A nanobody against a bacterial BrnT family toxin

The starting design was a 126-residue nanobody (VHH), modelled with all three CDR loops against a bacterial toxin of the BrnT family. Structures and outcomes here were computed, with no experiment testing whether a mutation helped, hurt or made no difference to binding.

Target sequence: MVKQHWIDHAIFKWDEAKAESNRRKHGVGFEQAVSAFDDPCALVRYDAAHSQEEDRFHLLGMVGTTLVLLVVFTEQDVIRIISARKATRQEVRYYERHR

Starting nanobody: QVQLVESGGGLVQAGGSLRLSCAASGRIDRRYTVGWFRQAPGKEREIVGAIILAIGRTYYADSVRGRVTISRDYAQNTVYLQMNSLKPEDTAVYYCAALDNSIFGSVRDPDAYDYWGQGTQVTVSS

Modelled complex:
Amino acid sequence: MVKQHWIDHAIFKWDEAKAESNRRKHGVGFEQAVSAFDDPCALVRYDAAHSQEEDRFHLLGMVGTTLVLLVVFTEQDVIRIISARKATRQEVRYYERHR
Amino acid sequence: QVQLVESGGGLVQAGGSLRLSCAASGRIDRRYTVGWFRQAPGKEREIVGAIILAIGRTYYADSVRGRVTISRDYAQNTVYLQMNSLKPEDTAVYYCAALDNSIFGSVRDPDAYDYWGQGTQVTVSS
């Protein structure tokens, strides 16, 4: 089941079964991951290796004041969240250095 | 390969407005970030603002916040910098640049940008 969320002017979608699996595996909800896209200091990377059929990206962004997430998403007309997890310690240090 | 050409510069009185254009000859798709930078004589090149095309988010430097807007026309493969309430301190050569996002990089760091335009002069008289 595809679920849409509105935030600012962006539309988000995801597969509900993937969202449940992600929550069990990583402890992160896709609703929570949407908030990382509002982080003005978020960093984005293009994943050329997985962008054959649609463009795939990584976002490294903060939720609230303390939690940094790594979010995998695709973008065509809307942002489709593929997975989300807490950033590793090394990723958090990188984020902090570039904010 | 992406080639960038700025246009829209010129002489304007303080308080006036200008819209700069950054036209791309190659396809600027959603993988890129487009940044606007400026350099005044004797100063280092500094960020004005950027747009991360994949998520539509913009960044603006504090010195211009509230006075500039970055937008894009995907059909014309062009990014715009609208500048309002211009001050003599805004006098500089303005550059557009593209960052291909192959690694996580700061939109504010000119060394992270892979492609650069030749620049367009903006002069604000008092």
């Amino acid at each position: 089941m595809v679920k849409q969320h509105w935030i600012d002017h962006a539309i988000f979608k995801w597969d509900e079964a993937k969202a449940e699996s992600n929550r069990r595996k990583h402890g992160v909800g896709f609703e929570q991951a949407v908030s990382a896209f509002d982080d003005p200091c978020a960093l984005v990377r293009y994943d050329a290796a997985h962008s054959q059929e649609e463009d795939r990206f990584h976002l490294l962004g903060m939720v609230g004041t303390t939690l940094v997430l790594l979010v995998v998403f695709t973008e065509q007309d809307v942002i489709r969240i593929i997975s989300a997890r807490k950033a590793t310690r090394q990723e958090v240090r990188y984020y902090e250095r570039h904010r | 390969q992406v080639q960038l050409v700025e246009s829209g510069g010129g002489l304007v009185q303080a308080g006036g407005s200008l819209r700069l254009s950054c036209a791309a000859s190659g396809r600027i798709d959603r993988r890129y970030t487009v940044g606007w930078f400026r350099q005044a004589p004797g100063k280092e090149r500094e960020i004005v603002g950027a747009i991360i095309l994949a998520i539509g988010r913009t960044y603006y430097a504090d010195s211009v916040r509230g006075r500039v807007t970055i937008s894009r026309d995907y059909a014309q493969n062009t990014v715009y910098l609208q500048m309002n309430s211009l001050k003599p301190e805004d006098t500089a050569v303005y550059y557009c640049a593209a960052l291909d996002n192959s690694i996580f990089g700061s939109v504010r760091d000119p060394d992270a940008y892979d492609y650069w335009g030749q620049g367009t002069q903006v002069t604000v008289s008092s």

Numbering runs sequentially along each chain, without an antibody scheme. In CDR3, F104 sat among the target's L43, V44, R45, H58, L59, L60, L70 and Y94, while N101 formed a backbone hydrogen bond with target Y46. CDR2 placed I55 against the target's F37, F73 and I79. In CDR1, R30 made a salt bridge with target E75, and R31 lay against target Y46 and F57. Each step mutated the parent sequence, meaning the best nanobody so far, and was compared with it.

Step 1 combined N101M, F104S and S106L. N101 had rested on target R45, F104 had filled its largely hydrophobic pocket, and S106 had grazed target H98. The result was a predicted loss. M101 added contacts with target V44 and F57, and L106 settled on H98, but S104 only brushed R45. The emptied pocket probably outweighed those additions.

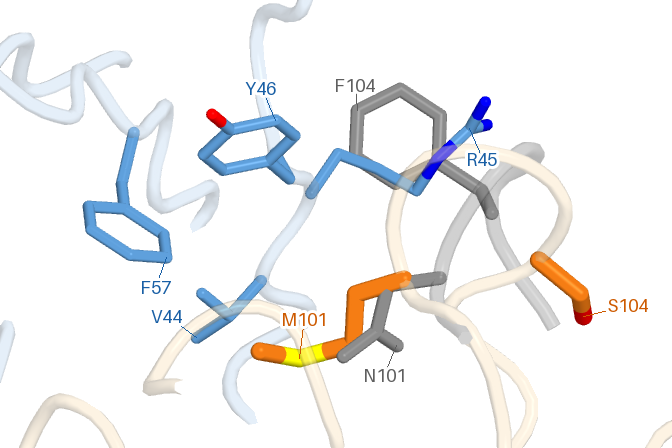
F104S and N101M near target V44, R45, Y46 and F57, with the old binder laid onto the new pose; old side chains are gray, new ones orange and target residues blue. In every panel, a dashed line is a polar contact in that particular model; some don't hold up in repeat predictions, and the text doesn't count them.

Step 2 paired I55R, at the target's F37, F73 and I79 patch, with S106N, at the edge of target H98. A large loss was predicted, and no reliable pose emerged. A charged arginine would plausibly suit that nonpolar patch poorly.

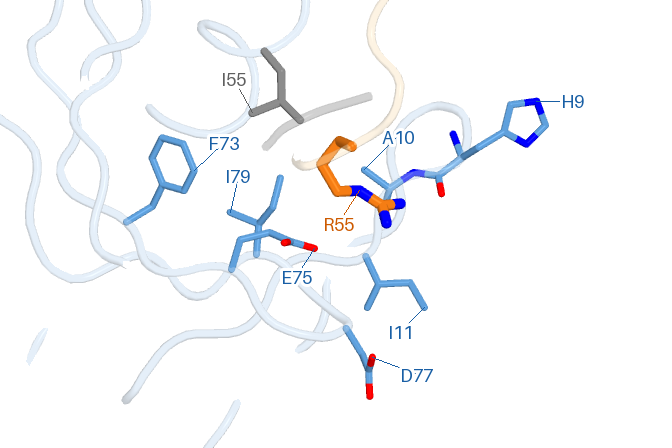
I55R near target F73, E75 and I79, with the variant laid onto the earlier pose.

Step 3 made F104L in the CDR3 pocket and R108Y, replacing an arginine hydrogen-bonded to the backbone of target R99. This was predicted to destabilize the complex severely. With the pose uncertain, neither mutation could be singled out, though leucine may fill the pocket less well than phenylalanine.

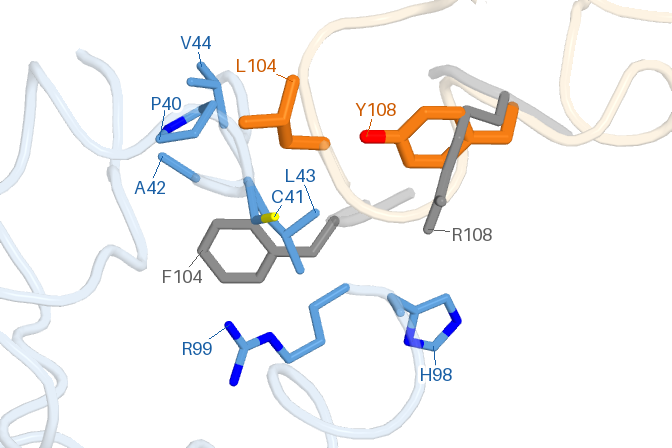
F104L and R108Y near target P40, L43, V44 and R99, with the variant laid onto the earlier pose.

In step 4, I55T altered the residue on the target's F37 patch, and R57I replaced an arginine that skimmed target F37, D39 and P40. The predicted loss was large, and the binder could not be placed with confidence. Less nonpolar bulk at 55 and the removal of a positive charge near target aspartates were both possible causes.

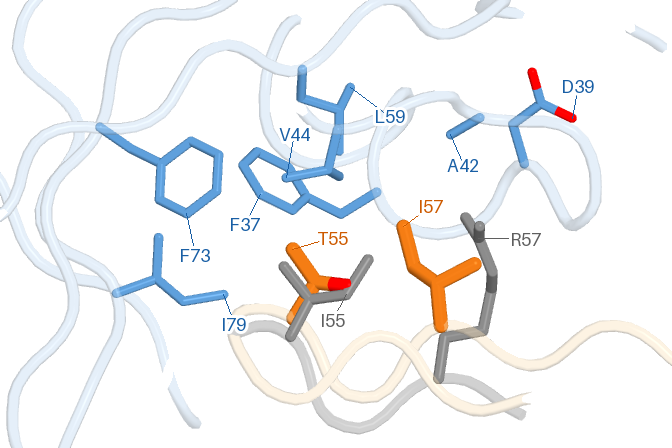
I55T and R57I near target F37, D39, F73 and I79.

Step 5 introduced R31M and G105R. R31 had leaned on target Y46 and F57, while G105 lay just within reach of target L43 and Y94. The pair was predicted to destabilize the complex. M31 kept Y46 but left F57, which the binder's R30 now touched, and R105 only grazed L43. Arginine at 31 may cover the two aromatic rings better.

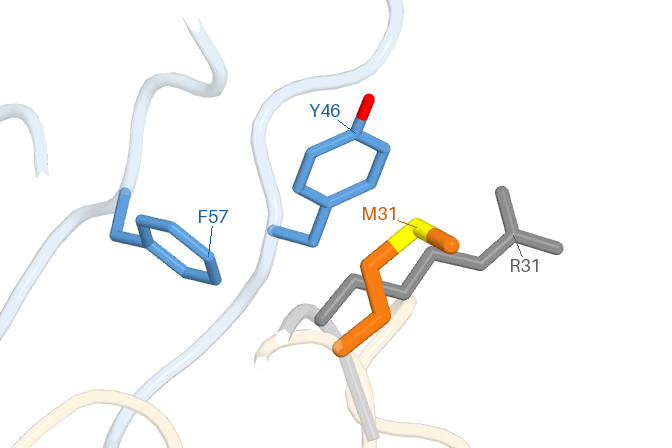
R31M beside target Y46 and F57.

Step 6 brought together I55V on the hydrophobic patch, R57Y near target D39 and P40, and S106G near target H98. It gave a large predicted loss and no trustworthy pose. Valine is only one carbon smaller than isoleucine, but the accompanying mutations prevented blaming it alone.

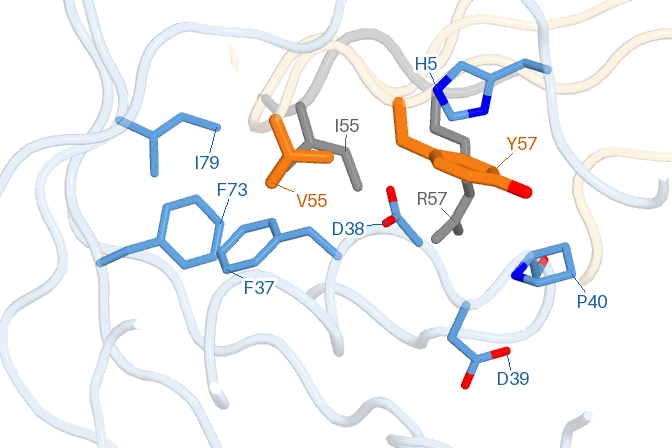
I55V and R57Y near target F37, D39, P40, F73 and I79.

Step 7 combined R30K and R108Y. R30 had paired with target E75 and bonded to the backbone of Q76, and R108 had reached the backbone of target R99. A predicted gain made this the parent sequence. K30 preserved the arginine's interactions, Y108 hydrogen-bonded to the backbone of target P40, and the binder's R57 gained a bond to the backbone of target D38. Better attachment to this target loop was a likely reason. Since R108Y was tolerated here, F104L became the stronger suspect in step 3.

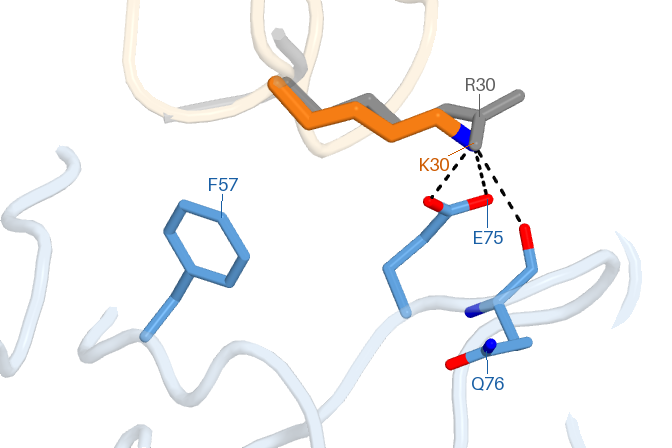
R30K near target F57, E75 and Q76.

Step 8 made G56T, where the glycine had no stable target contact, and I103A, where the isoleucine lightly touched target V44, R45 and Y94. The complex was predicted to be much less stable. T56 found no partner, A103 lost touch with Y94, and the binder's F104 left target L59. These small shifts did not readily explain so large a loss.

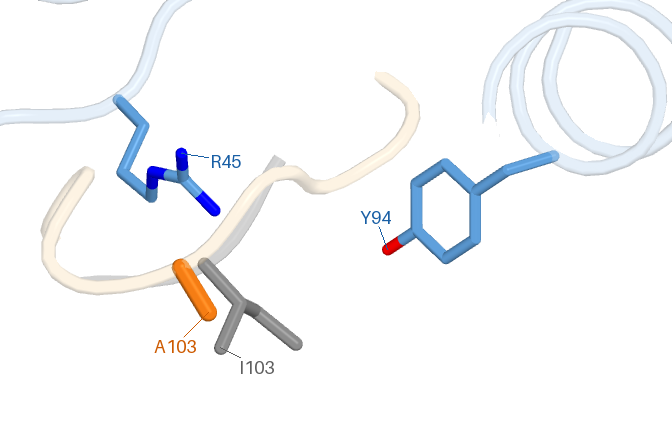
I103A near target R45 and Y94.

Step 9 introduced R57K, I103V and Y108R. R57 and Y108 had bonded to the backbones of target D38 and P40, respectively, and I103 had skirted Y94. A large predicted loss followed. K57 held on to D38, but R108 returned to target R99, and the binder's Y59 also left P40. V103 no longer reached Y94, and F104 again left target L59. Both the loop attachment and the seating of CDR3 may have suffered.

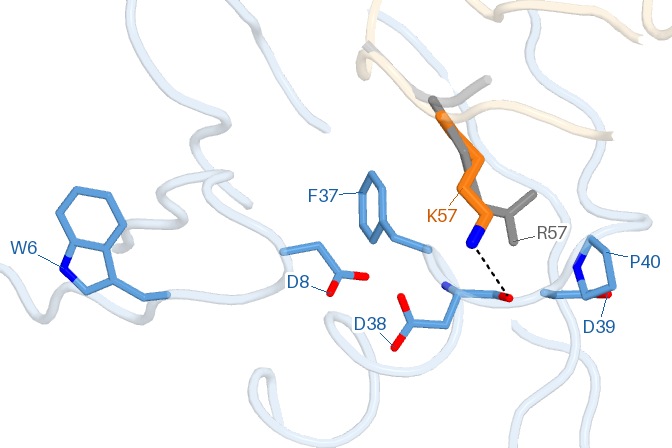
R57K near target F37, D38, D39 and P40.

Step 10 paired A54D, at an alanine resting on target F57, with R57V, at the arginine holding target D38. This was predicted to destabilize the complex greatly, leaving no dependable pose. An aspartate beside an aromatic ring and the acidic target E75 could be unfavorable, and valine lacks arginine's reach and charge.

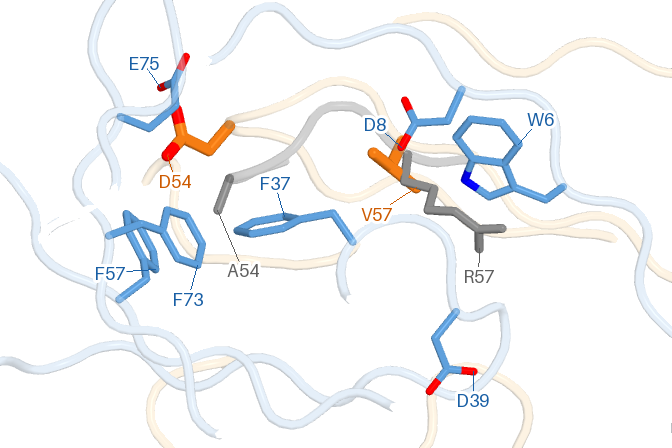
A54D and R57V near target D39, F57, F73 and E75, with the variant laid onto the earlier pose.

Step 11 made G56M, at a position with no lasting contact, and F104M, in the pocket. Predicted stability was essentially unchanged, and the parent sequence was kept. M56 engaged nothing, while M104 retained all of phenylalanine's partners except target L70, along with the backbone hydrogen bond to Y94. A flexible hydrophobic chain could apparently stand in for the ring.

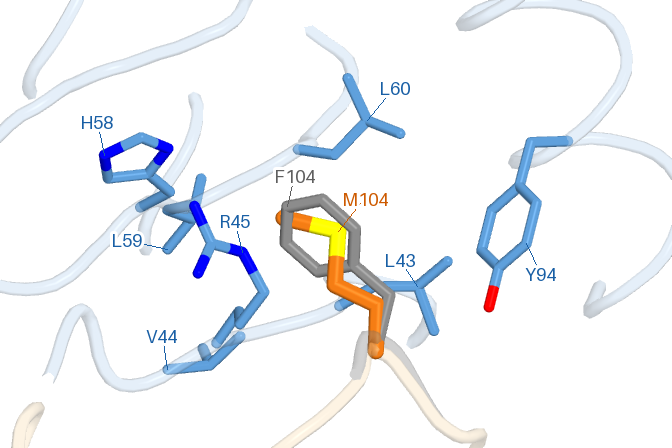
F104M among target L43, V44, R45, H58, L59, L60 and Y94.

Step 12 shortened two side chains with I55A and S106A. I55 had covered target F37, F73 and I79, and S106 had brushed L43 and H98. The outcome was a large predicted loss. The pose shifted, with A55 moving to target F57 and E75, K30 trading its salt bridge with E75 for one with target D55, and R57 losing its bond to D38. This suggested that isoleucine's bulk helped hold the binder in register.

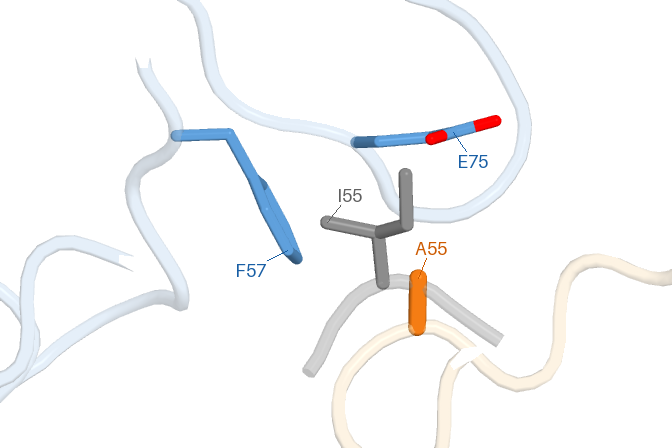
I55A near target F57 and E75, with the old binder laid onto the new pose.

In step 13, I55L changed the shape of the residue on that patch, and Y108R replaced the tyrosine bonded to target P40. The prediction was a loss. L55 kept target F37 and F73 but exchanged I79 for V44, while R108 went back to R99 and the binder's Y59 left P40. Either a poorer fit at 55 or the weaker hold on P40 could have been responsible.

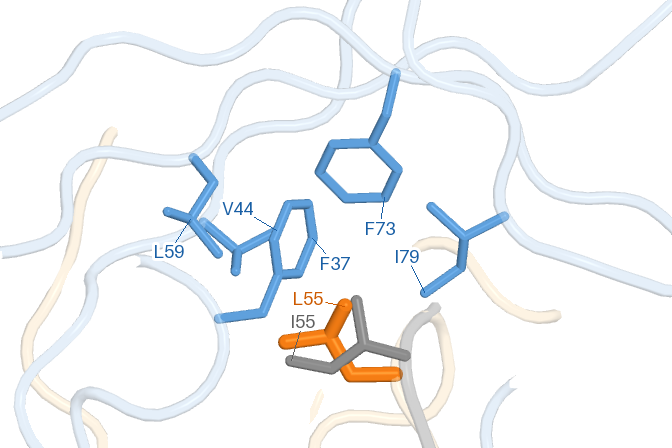
I55L among target F37, V44, L59, F73 and I79.

Step 14 combined F104W in the pocket, S106N beside target H98, and Y108N at the P40 contact. Together they were predicted to destabilize the complex sharply. W104 kept the pocket contacts and N106 rested on H98, but N108 had no consistent partner. Losing the P40 bond was the visible cost, although the larger ring might also have crowded the pocket.

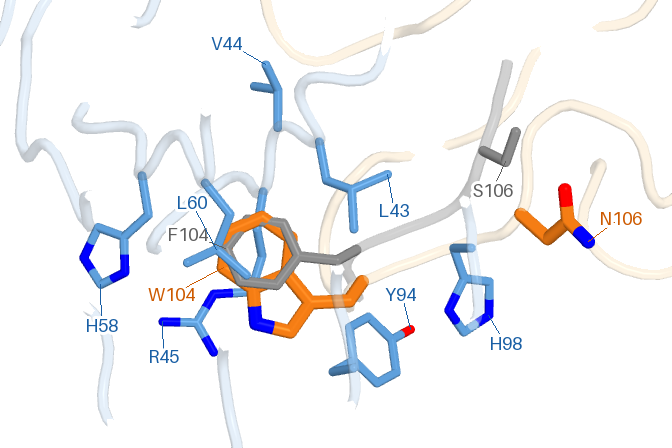
F104W and S106N near target L43, R45, L60, Y94 and H98.

Step 15 made G56N and R57K. G56 had lacked a regular partner, and R57 had lain against target D38, bonding to its backbone. The pair was predicted to stabilize the complex and was carried forward. N56 hydrogen-bonded to the backbone of target H9, while K57 packed against H9 and formed a salt bridge with D38. Asparagine's amide apparently supplied a bond that threonine and methionine had not, though the gain belonged to the two mutations jointly.

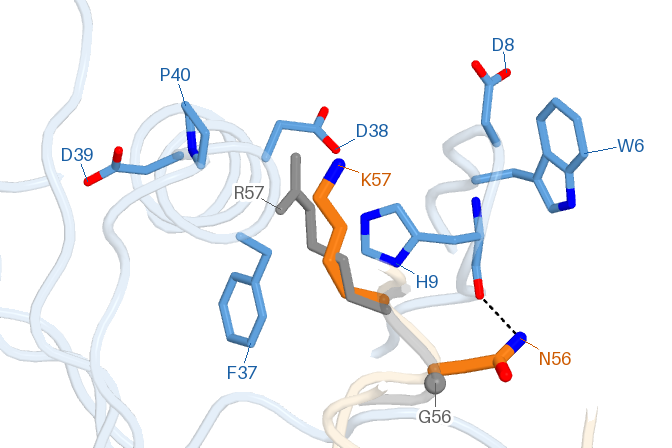
G56N and R57K near target H9, F37, D38 and D39.

Step 16 introduced Y32W, A54V and Y59N. Y32 had no persistent target contact, A54 touched target F57 and F73, and Y59 lay on P40. There was a predicted gain, and all three entered the parent sequence. V54 kept both aromatic partners and reached target E75, W32 remained unengaged, and N59 stayed on P40, where Y108 now packed as well. The binder's F104 gave up target L70. Fuller packing at 54 and around P40 may have helped, but no mutation was isolated.

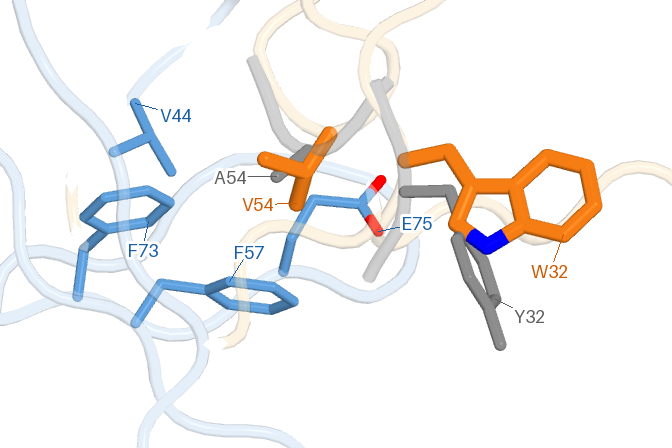
Y32W and A54V, with target V44, F57, F73 and E75.

Step 17 made K57R and Y108R, replacing residues that lay on target H9 and D38 and on target P40, respectively. The predicted loss was large. R57 made a salt bridge with D38 and bonds to the target backbone but left H9, the binder's I55 lost its backbone bond to H9, and R108 found no firm partner. The new bonds seemingly could not make up for losing H9 and the tyrosine.

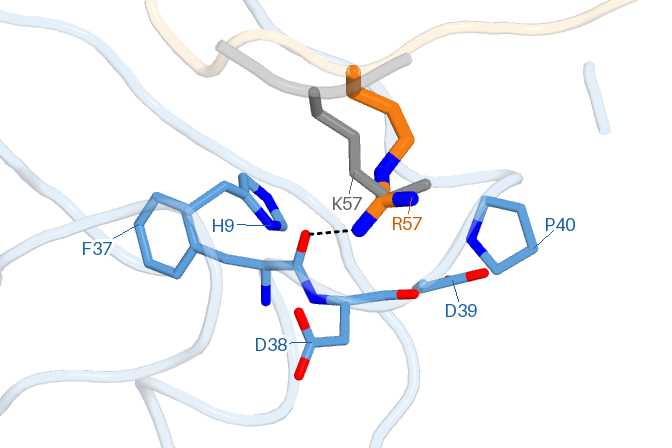
K57R near target H9, F37, D38, D39 and P40.

Step 18 combined K30N, F104I and Y108K, at the E75 salt bridge, the pocket and the P40 contact. Strong destabilization was predicted. N30 kept only a hydrogen bond to target E75, I104 left the pocket and merely grazed H98, and K108 held nothing steadily. CDR2 also lost its hold on target H9. Isoleucine's branched shape may have fitted the pocket badly, but several attachments failed together.

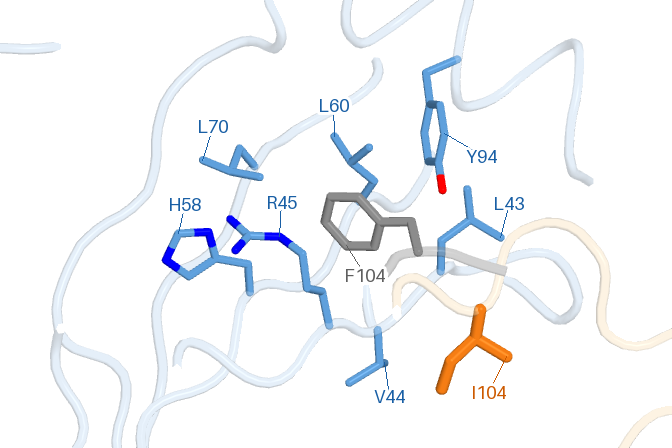
F104I near target L43, V44, R45, H58, L60 and Y94.

Step 19 introduced K30S, N56G and K57L. K30 had paired with target E75, N56 had bonded to H9, and K57 had rested on H9 and D38. This came out as a large predicted loss. S30 had no stable contact and G56 scarcely reached H9. L57 packed against target H9, D38 and P40, but nonpolar contact probably could not replace the lost hydrogen bond and positive charges.

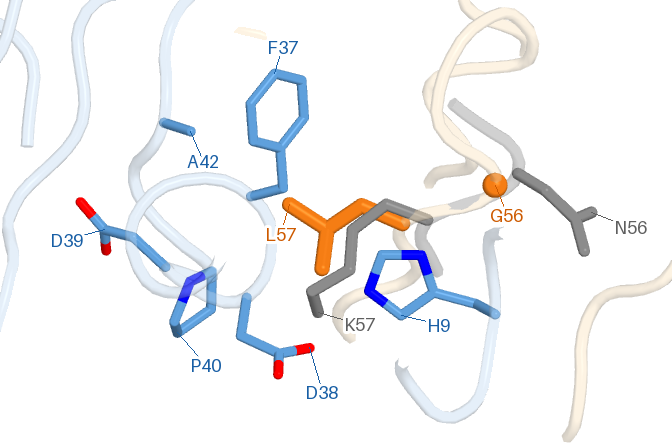
N56G and K57L near target H9, D38, D39 and P40.

The best design overall came from step 16 and carried R30K, Y32W, A54V, G56N, R57K, Y59N and R108Y. It showed a large predicted gain over the start, with a confidently modelled interface.

Final nanobody: QVQLVESGGGLVQAGGSLRLSCAASGRIDKRWTVGWFRQAPGKEREIVGAIILVINKTNYADSVRGRVTISRDYAQNTVYLQMNSLKPEDTAVYYCAALDNSIFGSVYDPDAYDYWGQGTQVTVSS

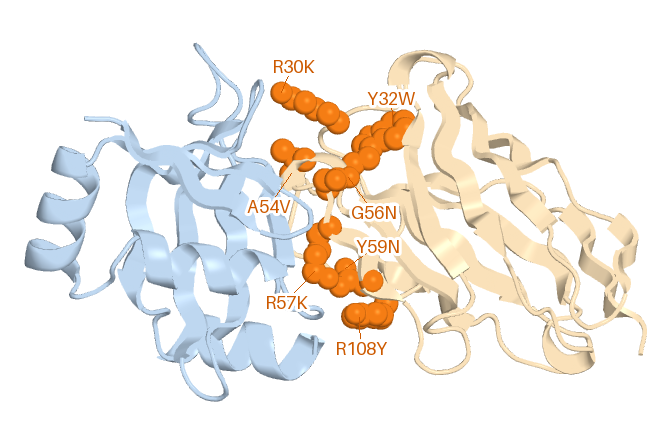
The final complex, with the target pale blue, the binder pale orange and the side chains that differ from the start as orange spheres.

The predictions favored a binder that filled two hydrophobic sites. Position 104, in the pocket lined by target L43, V44, L60 and Y94, suited phenylalanine and tolerated methionine. Position 55, against target F37, F73 and I79, did best with isoleucine, alongside valine at 54. Around these sites, the favored design placed a positive residue at 30 for target E75, arginine at 31 over Y46 and F57, asparagine at 56 for the H9 backbone, lysine at 57 beside H9 and D38, and tyrosine at 108 on P40.

The predictions argued against replacing I55 or Y108, shortening I103, removing the positive charge at 30 or 57, adding an aspartate at 54, or putting serine, leucine, isoleucine or tryptophan at 104. Because every step changed several residues, these preferences remained inferences from combinations of mutations.